The target is a polyhydroxyalkanoic acid system family protein from Burkholderiales.

Target sequence: MPVLHIRRSHALGLDRARELAARWTAEAEARFGMRCSPQPGEGADIVRFQRSGVQGELRVAADCFSLEARLGLVLGAFAPRIQAEIEANLDQLLAGEAGLPPATP

Starting minibinder: SNEEIIEILEEIKEELDLFKAIIERIKERLERLKKNGGNEEEYKKVLRHYREYKREYERLKRLVEESQ

Structure prediction before any mutation:
Amino acid sequence: MPVLHIRRSHALGLDRARELAARWTAEAEARFGMRCSPQPGEGADIVRFQRSGVQGELRVAADCFSLEARLGLVLGAFAPRIQAEIEANLDQLLAGEAGLPPATP
Amino acid sequence: SNEEIIEILEEIKEELDLFKAIIERIKERLERLKKNGGNEEEYKKVLRHYREYKREYERLKRLVEESQ
Repeated sequence: MPVLHIRRSHALGLDRARELAARWTAEAEARFGMRCSPQPGEGADIVRFQRSGVQGELRVAADCFSLEARLGLVLGAFAPRIQAEIEANLDQLLAGEAGLPPATP
Repeated sequence: SNEEIIEILEEIKEELDLFKAIIERIKERLERLKKNGGNEEEYKKVLRHYREYKREYERLKRLVEESQ
């Protein structure tokens, strides 16, 4: 069973990373029929996600996003395409944050 | 057995539905790239991939329909 691994570093801090993850998982639920189960933690959150043909985890930390997904037979045949799309979406999301004003201490 | 084949086809249909939704998101990215301008190479690359993915999706969809 093919497994996707996607990791991207960032400097958003945990609160802002949680906001982005919430938007990303809400889109996955609404658009892709994903069931997402967030499990908040002290230094990082785990968002488990699943639907027929997909299951995995999104790790949300102050300095990175890490995604692992297991794909069914048909989706696995398109695994490089699916990974490229997820990476493009994540890169675009993070690039949208690149010019943010400094956070107030 | 026939029941096992039916279950496999239903799983394939569910996976194809997700793939279709992914392709539609790629189409939206194309529209944004076209509207914003400024990166013709990226637009052409994504357009080529979109056309390939849509063609593969349509082929598999027809194969599944013909198996019923």

Every structure and binding outcome here is a computed prediction, and none has been measured.

## Mutant 1: positions 52 and 68

If the binder changes from E to D at position 52 and Q to E at position 68, would you expect stronger or weaker binding?

Prediction: Neither; it is comparable. Neither original residue has a steady target contact. D52, on the binder's second helix, only grazes target R81, and the terminal E68 finds no partner. The starting sequence remains the working design, the best so far.

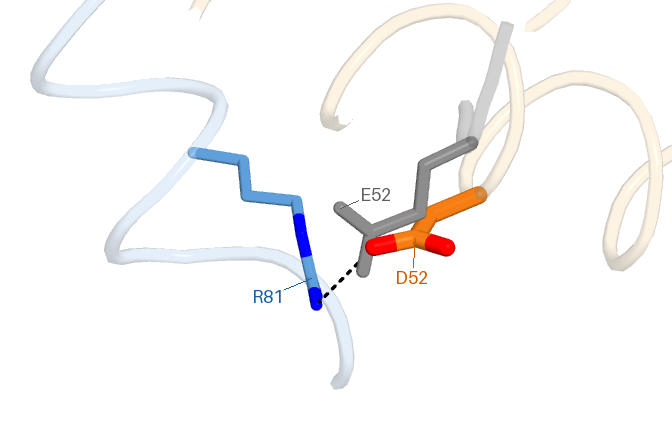
E to D at position 52 near target R81, with the old side chain gray, the new one orange and target residues blue. Each close-up shows one of several predicted models, with close polar atoms joined by dashes; a bond that most other predictions lack is treated as absent in the text.

## Mutant 2: positions 15 and 52

What do E to D at position 15 and E to L at position 52 do to binding?

Prediction: They weaken it. E15, on the binder's first helix, hydrogen-bonds to the backbone of target V74 and L75. Aspartate is one carbon shorter and may not reach, but the mutant has no reliable modelled pose in which to check.

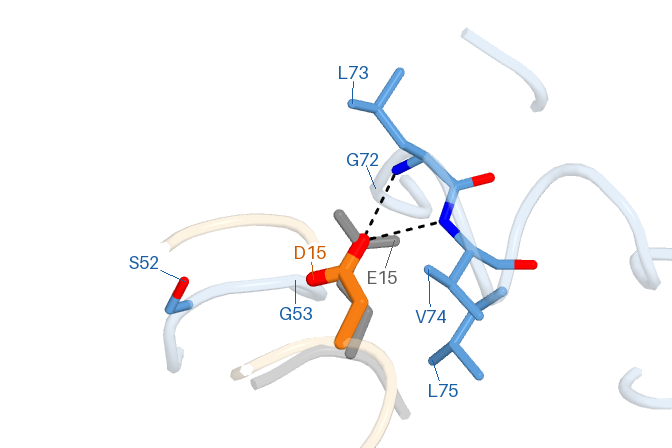
E to D at position 15, with target G53, V74 and L75.

## Mutant 3: positions 11 and 25

With E to T at position 11 and R to Q at position 25, is binding better, worse or the same?

Prediction: About the same. Binder R25 forms a salt bridge with target E27 but sits near the positive target R31. Glutamine packs against R31 and hydrogen-bonds to target N89, so losing an attraction and a repulsion together may even out. Position 11 stays peripheral, and neither substitution is kept.

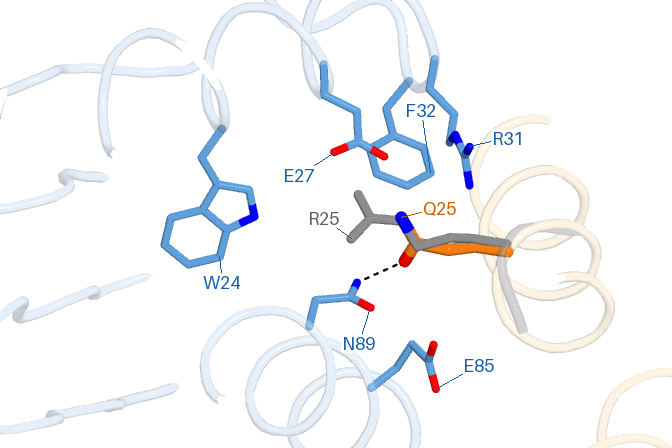
R to Q at position 25, among target E27, R31 and N89.

## Mutant 4: positions 25 and 29

Is the interaction likely to be reinforced by R to I at position 25 and R to S at position 29?

Prediction: No, likely severely undermined. These first-helix arginines pair with target E27 and E85, and neither replacement can form a salt bridge. That is a plausible cause, though the mutant cannot be placed on the target with confidence.

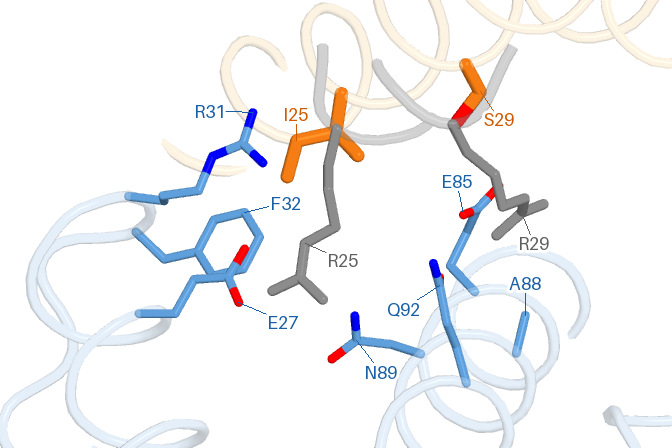
R to I at position 25 and R to S at position 29, with target E27, R31 and E85.

## Mutant 5: positions 15, 25 and 52

Do E to A at position 15, R to Y at position 25 and E to R at position 52 enhance affinity?

Prediction: No, it is diminished. Binder A15 still touches target V74 and L75, but its side chain cannot hydrogen-bond to their backbone. Y25 lies against target R31 and F32 without the E27 salt bridge. New packing between binder R52 and target R81 apparently does not compensate.

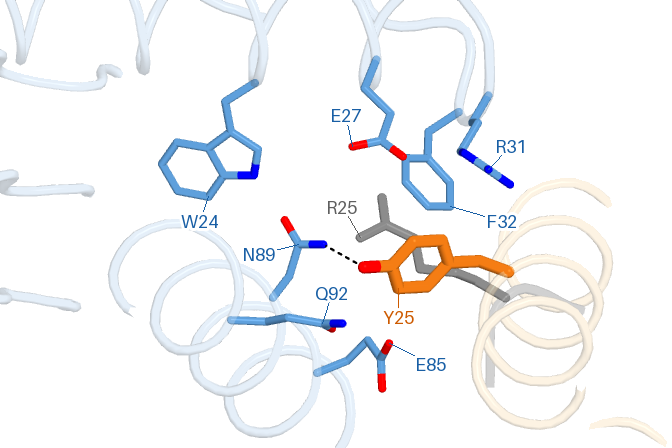
R to Y at position 25, with target E27, R31 and F32.

## Mutant 6: positions 28, 52 and 53

Would E to D at position 28, E to D at position 52 and Y to M at position 53 make a stronger or weaker binder?

Prediction: Stronger. Binder D28 keeps the salt bridge to target R31, M53 takes over the packing against target R81, and D52 gains a salt bridge to that arginine. Binder F19 also reaches target L75, and binder R25 pairs with target E85.

D52 brought no evident gain in mutant 1, so its bridge may depend on the accompanying substitutions. All three enter the working design.

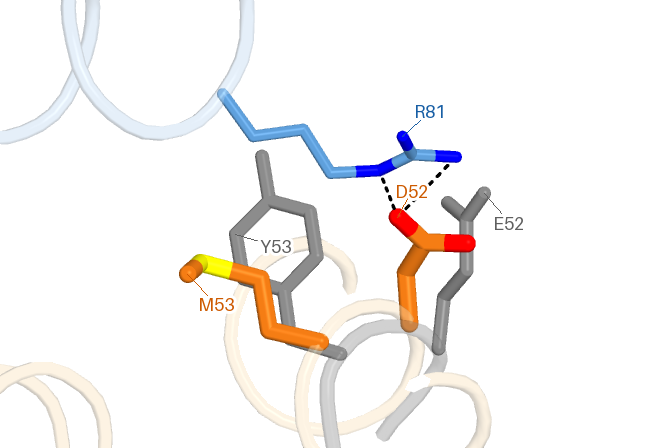
Y to M at position 53 and E to D at position 52, beside target R81.

## Mutant 7: positions 18, 28 and 29

How does binding respond to L to F at position 18, D to S at position 28 and R to L at position 29?

Prediction: It weakens. Binder F18 touches the same target residues as leucine: F32, R51, V54 and L75. Positions 28 and 29, however, give up salt bridges to target R31 and E85, and binder D52 loses its bridge to R81. The missing charge pairs seem the likelier cause.

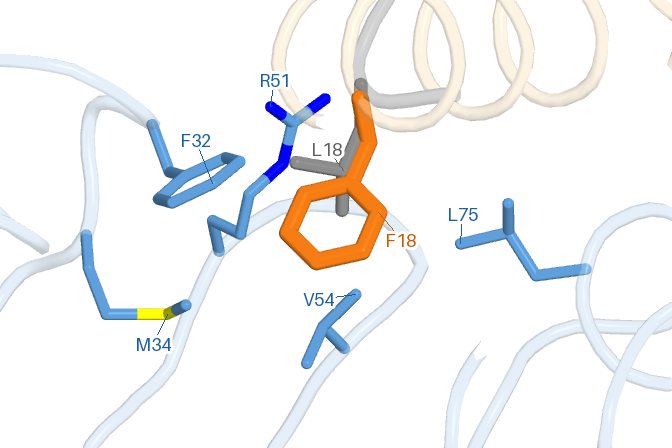
L to F at position 18, among target F32, R51, V54 and L75.

## Mutant 8: positions 15 and 18

Is a mutant with E to K at position 15 and L to I at position 18 better, worse or the same as the working design?

Prediction: Far worse. No dependable pose emerges, so the explanation rests on chemistry. Glutamate can accept hydrogen bonds from the target's backbone NH groups, which a charged lysine cannot. Isoleucine branches closer to the backbone than leucine and may also fit less well.

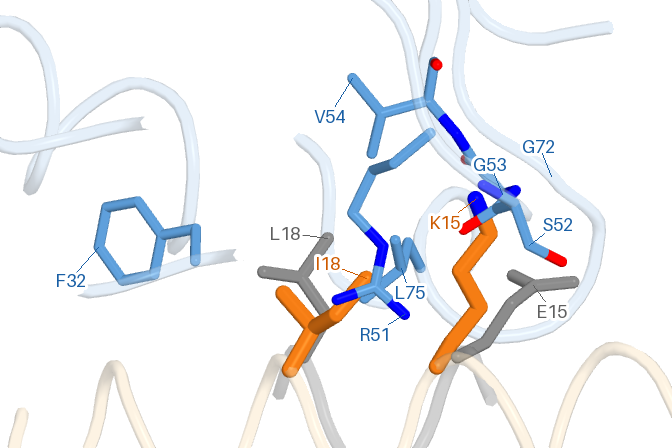
E to K at position 15 and L to I at position 18, overlaid on the earlier pose near target F32, G53 and L75.

## Mutant 9: positions 15, 18 and 32

Are E to L at position 15, L to W at position 18 and R to T at position 32 likely to reinforce the interaction?

Prediction: No, likely greatly undermined. Binder L15 packs against target V74, L75 and F78 without the old hydrogen bonds, and T32 loses arginine's hydrogen bond to target Q92. The pose shifts, perhaps to accommodate the bulky W18, which now meets target R81, I82 and E85. Binder E14 also loses its backbone hydrogen bond to target R51.

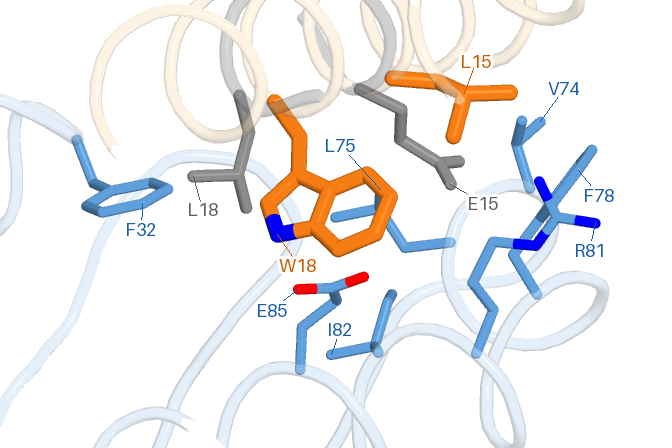
E to L at position 15 and L to W at position 18 near target F32, V74 and I82, with the old binder overlaid on the new pose.

## Mutant 10: positions 15 and 49

Does affinity rise with E to D at position 15 and H to E at position 49?

Prediction: No, it falls. Binder D15 hydrogen-bonds to target S52 and the G53 backbone instead of the V74 and L75 backbone, while binder E14 loses its salt bridge to target R51. Position 49 rests against target R81 either way. As in mutant 2, keeping the charge at position 15 seems insufficient without glutamate's reach.

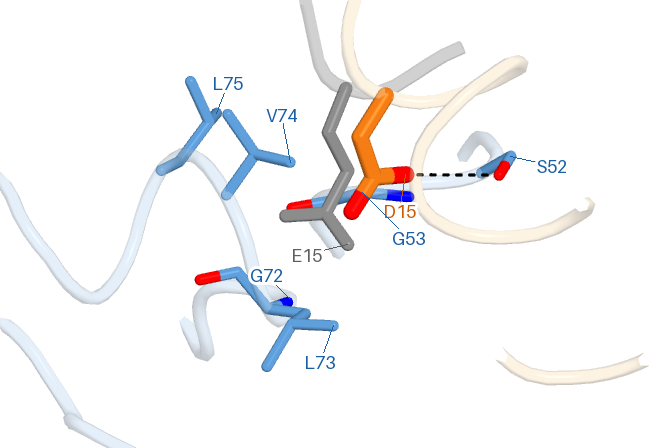
E to D at position 15, with target S52, G53, V74 and L75.

## Mutant 11: positions 22 and 53

Given I to V at position 22 and M to W at position 53, would you call the binder stronger or weaker?

Prediction: Weaker. Binder V22 still meets target F32 and E85, and W53 adds target I82 to its R81 contact. Yet binder D52 loses its salt bridge, and binder L18 loses touch with target V54. The large ring may disturb its neighbour, or the smaller valine may pack less snugly.

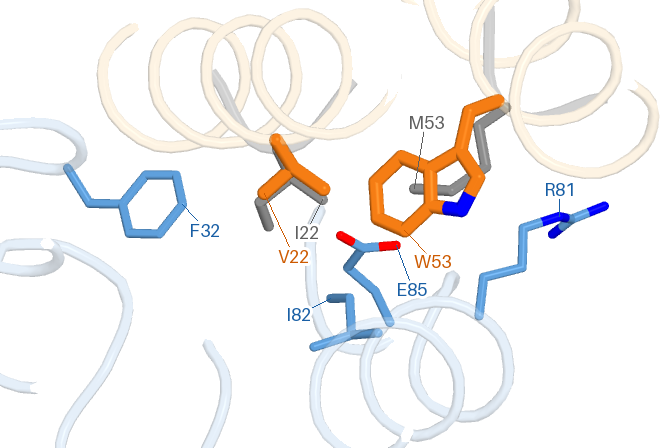
I to V at position 22 and M to W at position 53, with target F32, R81, I82 and E85.

## Mutant 12: positions 11 and 49

What happens to binding with E to K at position 11 and H to T at position 49?

Prediction: It strengthens. The local contacts do not explain why: K11 only brushes target S52, and T49 lies against target R81 as histidine did. Elsewhere, binder I22 and R25 gain packing with target L75 and F32, and binder E14 hydrogen-bonds to S52, although salt bridges from E14 to target R51 and from R25 to target E85 disappear. Both substitutions join the working design.

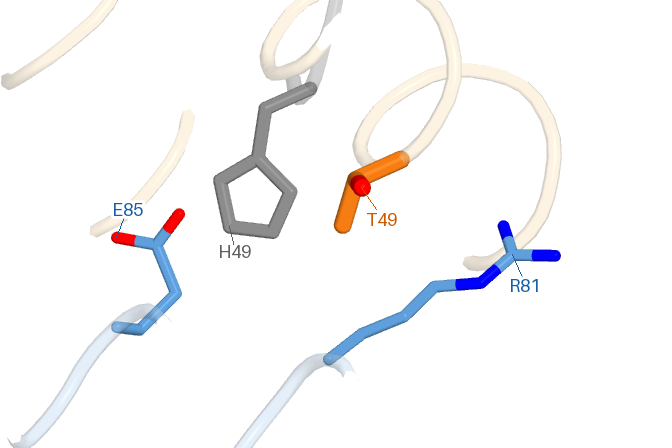
H to T at position 49, with target R81 and E85.

## Mutant 13: positions 15 and 17

Do E to G at position 15 and D to H at position 17 leave binding better, worse or the same?

Prediction: Worse. In the working design, E15 hydrogen-bonds to the backbone of target L73, V74 and L75. Glycine has no side chain to do this and may also loosen the helix. Position 17 only skims target R51 before and after, which points to glycine as the likelier problem.

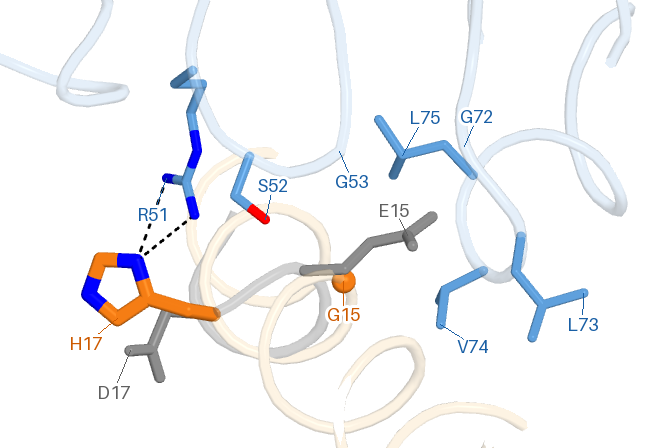
E to G at position 15 and D to H at position 17, with target R51, L73, V74 and L75.

## Mutant 14: positions 48 and 52

Should R to Q at position 48 and D to P at position 52 reinforce the interaction?

Prediction: No, it is likely left as is. Position 48 hardly contacts target R81 in either form, and P52 keeps the packing against R81 while dropping the salt bridge. That bridge appears dispensable here, though the contacts do not explain why a helix tolerates this proline. The working design is unchanged.

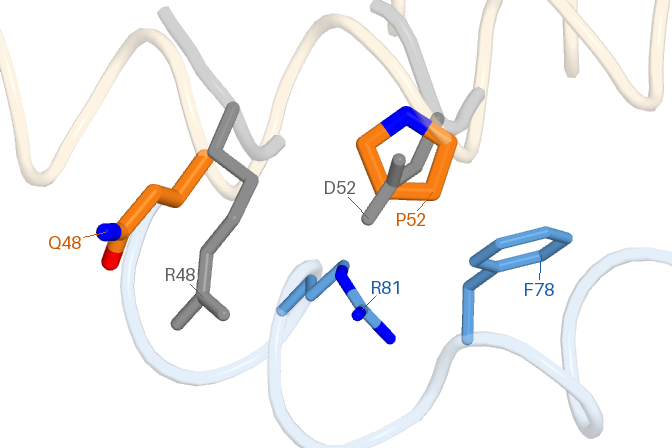
D to P at position 52 and R to Q at position 48, with target F78 and R81.

## Mutant 15: positions 15, 18 and 19

Is affinity enhanced by E to M at position 15, L to Q at position 18 and F to Y at position 19?

Prediction: No, it is sharply diminished. Methionine lacks glutamate's carboxylate, and the other substitutions put polar groups where binder L18 and F19 cover target F32, V54, V74, L75 and F78. Any of these could hurt, but the modelled pose is too uncertain to show new contacts.

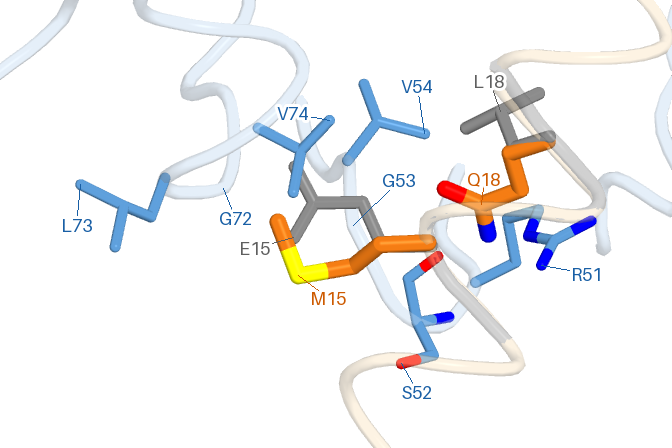
E to M at position 15 and L to Q at position 18, overlaid on the earlier pose near target R51, V54 and V74.

## Mutant 16: positions 11, 25 and 53

Would you expect a stronger or weaker binder from K to R at position 11, R to K at position 25 and M to A at position 53?

Prediction: Weaker. Binder K25 keeps the salt bridge to target E27 but loses the hydrogen bond to N89. A53 gives up the contact methionine now makes with target F78, and R11 has no steady partner. Either the lost hydrogen bond or the lost packing could be responsible.

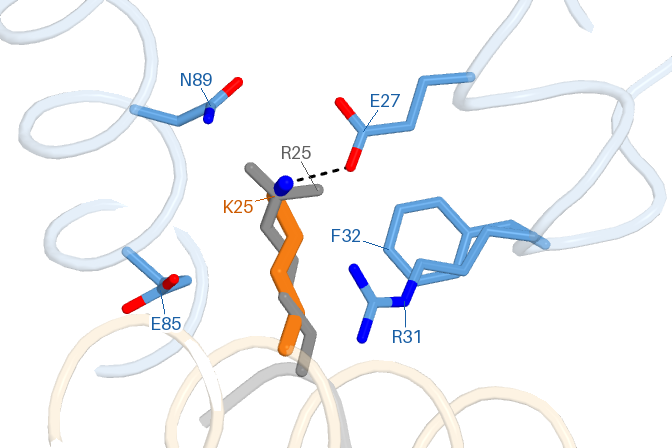
R to K at position 25, with target E27, R31 and N89.

## Mutant 17: positions 32 and 56

What do R to F at position 32 and E to Y at position 56 do to binding?

Prediction: They strengthen it. Binder R32 only grazes target Q92 at this stage, whereas phenylalanine settles against target A103. Binder Y56 keeps the contact with target F78 and adds A77, and binder D52 now touches F78 too. Aromatic rings plausibly suit these nonpolar partners better than charges do, though their separate contributions are unknown. Both are kept.

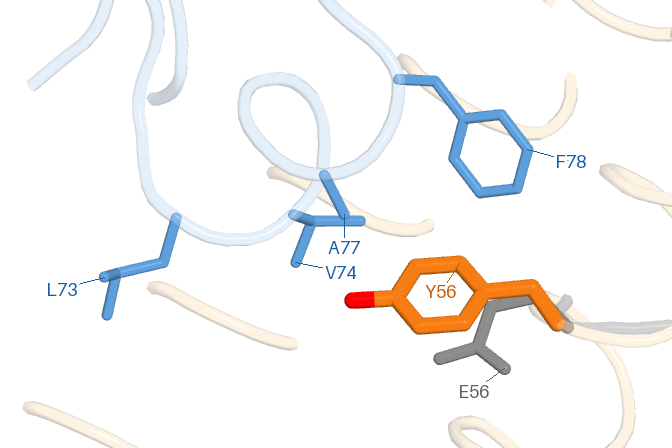
E to Y at position 56, with target A77 and F78.

## What this target wants

Mutant 17 is the best design overall, predicted to bind far better than the start. It carries K11, D28, F32, T49, D52, M53 and Y56.

Final sequence: SNEEIIEILEKIKEELDLFKAIIERIKDRLEFLKKNGGNEEEYKKVLRTYRDMKRYYERLKRLVEESQ

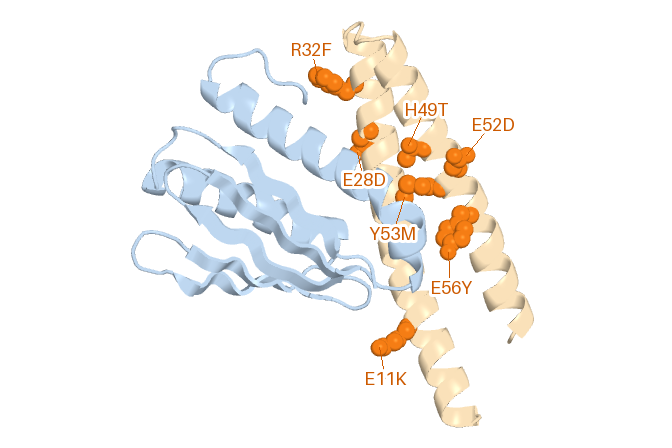
The whole final complex, with the target pale blue, the binder pale orange and side chains that differ from the start as orange spheres.

The predictions favor glutamate at binder position 15, reaching the target backbone around V74. Every mutant that replaces it fares worse, although each carries other substitutions too. Nearby, they favor keeping binder E14 against target R51 and S52, and hydrophobic L18, F19 and I22 over the patch formed by target F32, V74, L75 and F78.

Further along the first helix, the favored pattern is complementary charge: binder R25, D28 and R29 facing target E27, R31 and E85, with glutamine tolerated at position 25 in the starting design. On the second helix, it is M53 and an aromatic Y56 against target F78, with T49 and D52 beside target R81, though position 52 is forgiving. Phenylalanine at binder position 32 extends the nonpolar contact to target A103.

The predictions argue against shortening position 15 or removing its negative charge, especially while also changing L18. They also disfavor designs that strip several salt bridges at once, or that carry a side chain as small as alanine or as bulky as tryptophan at position 53.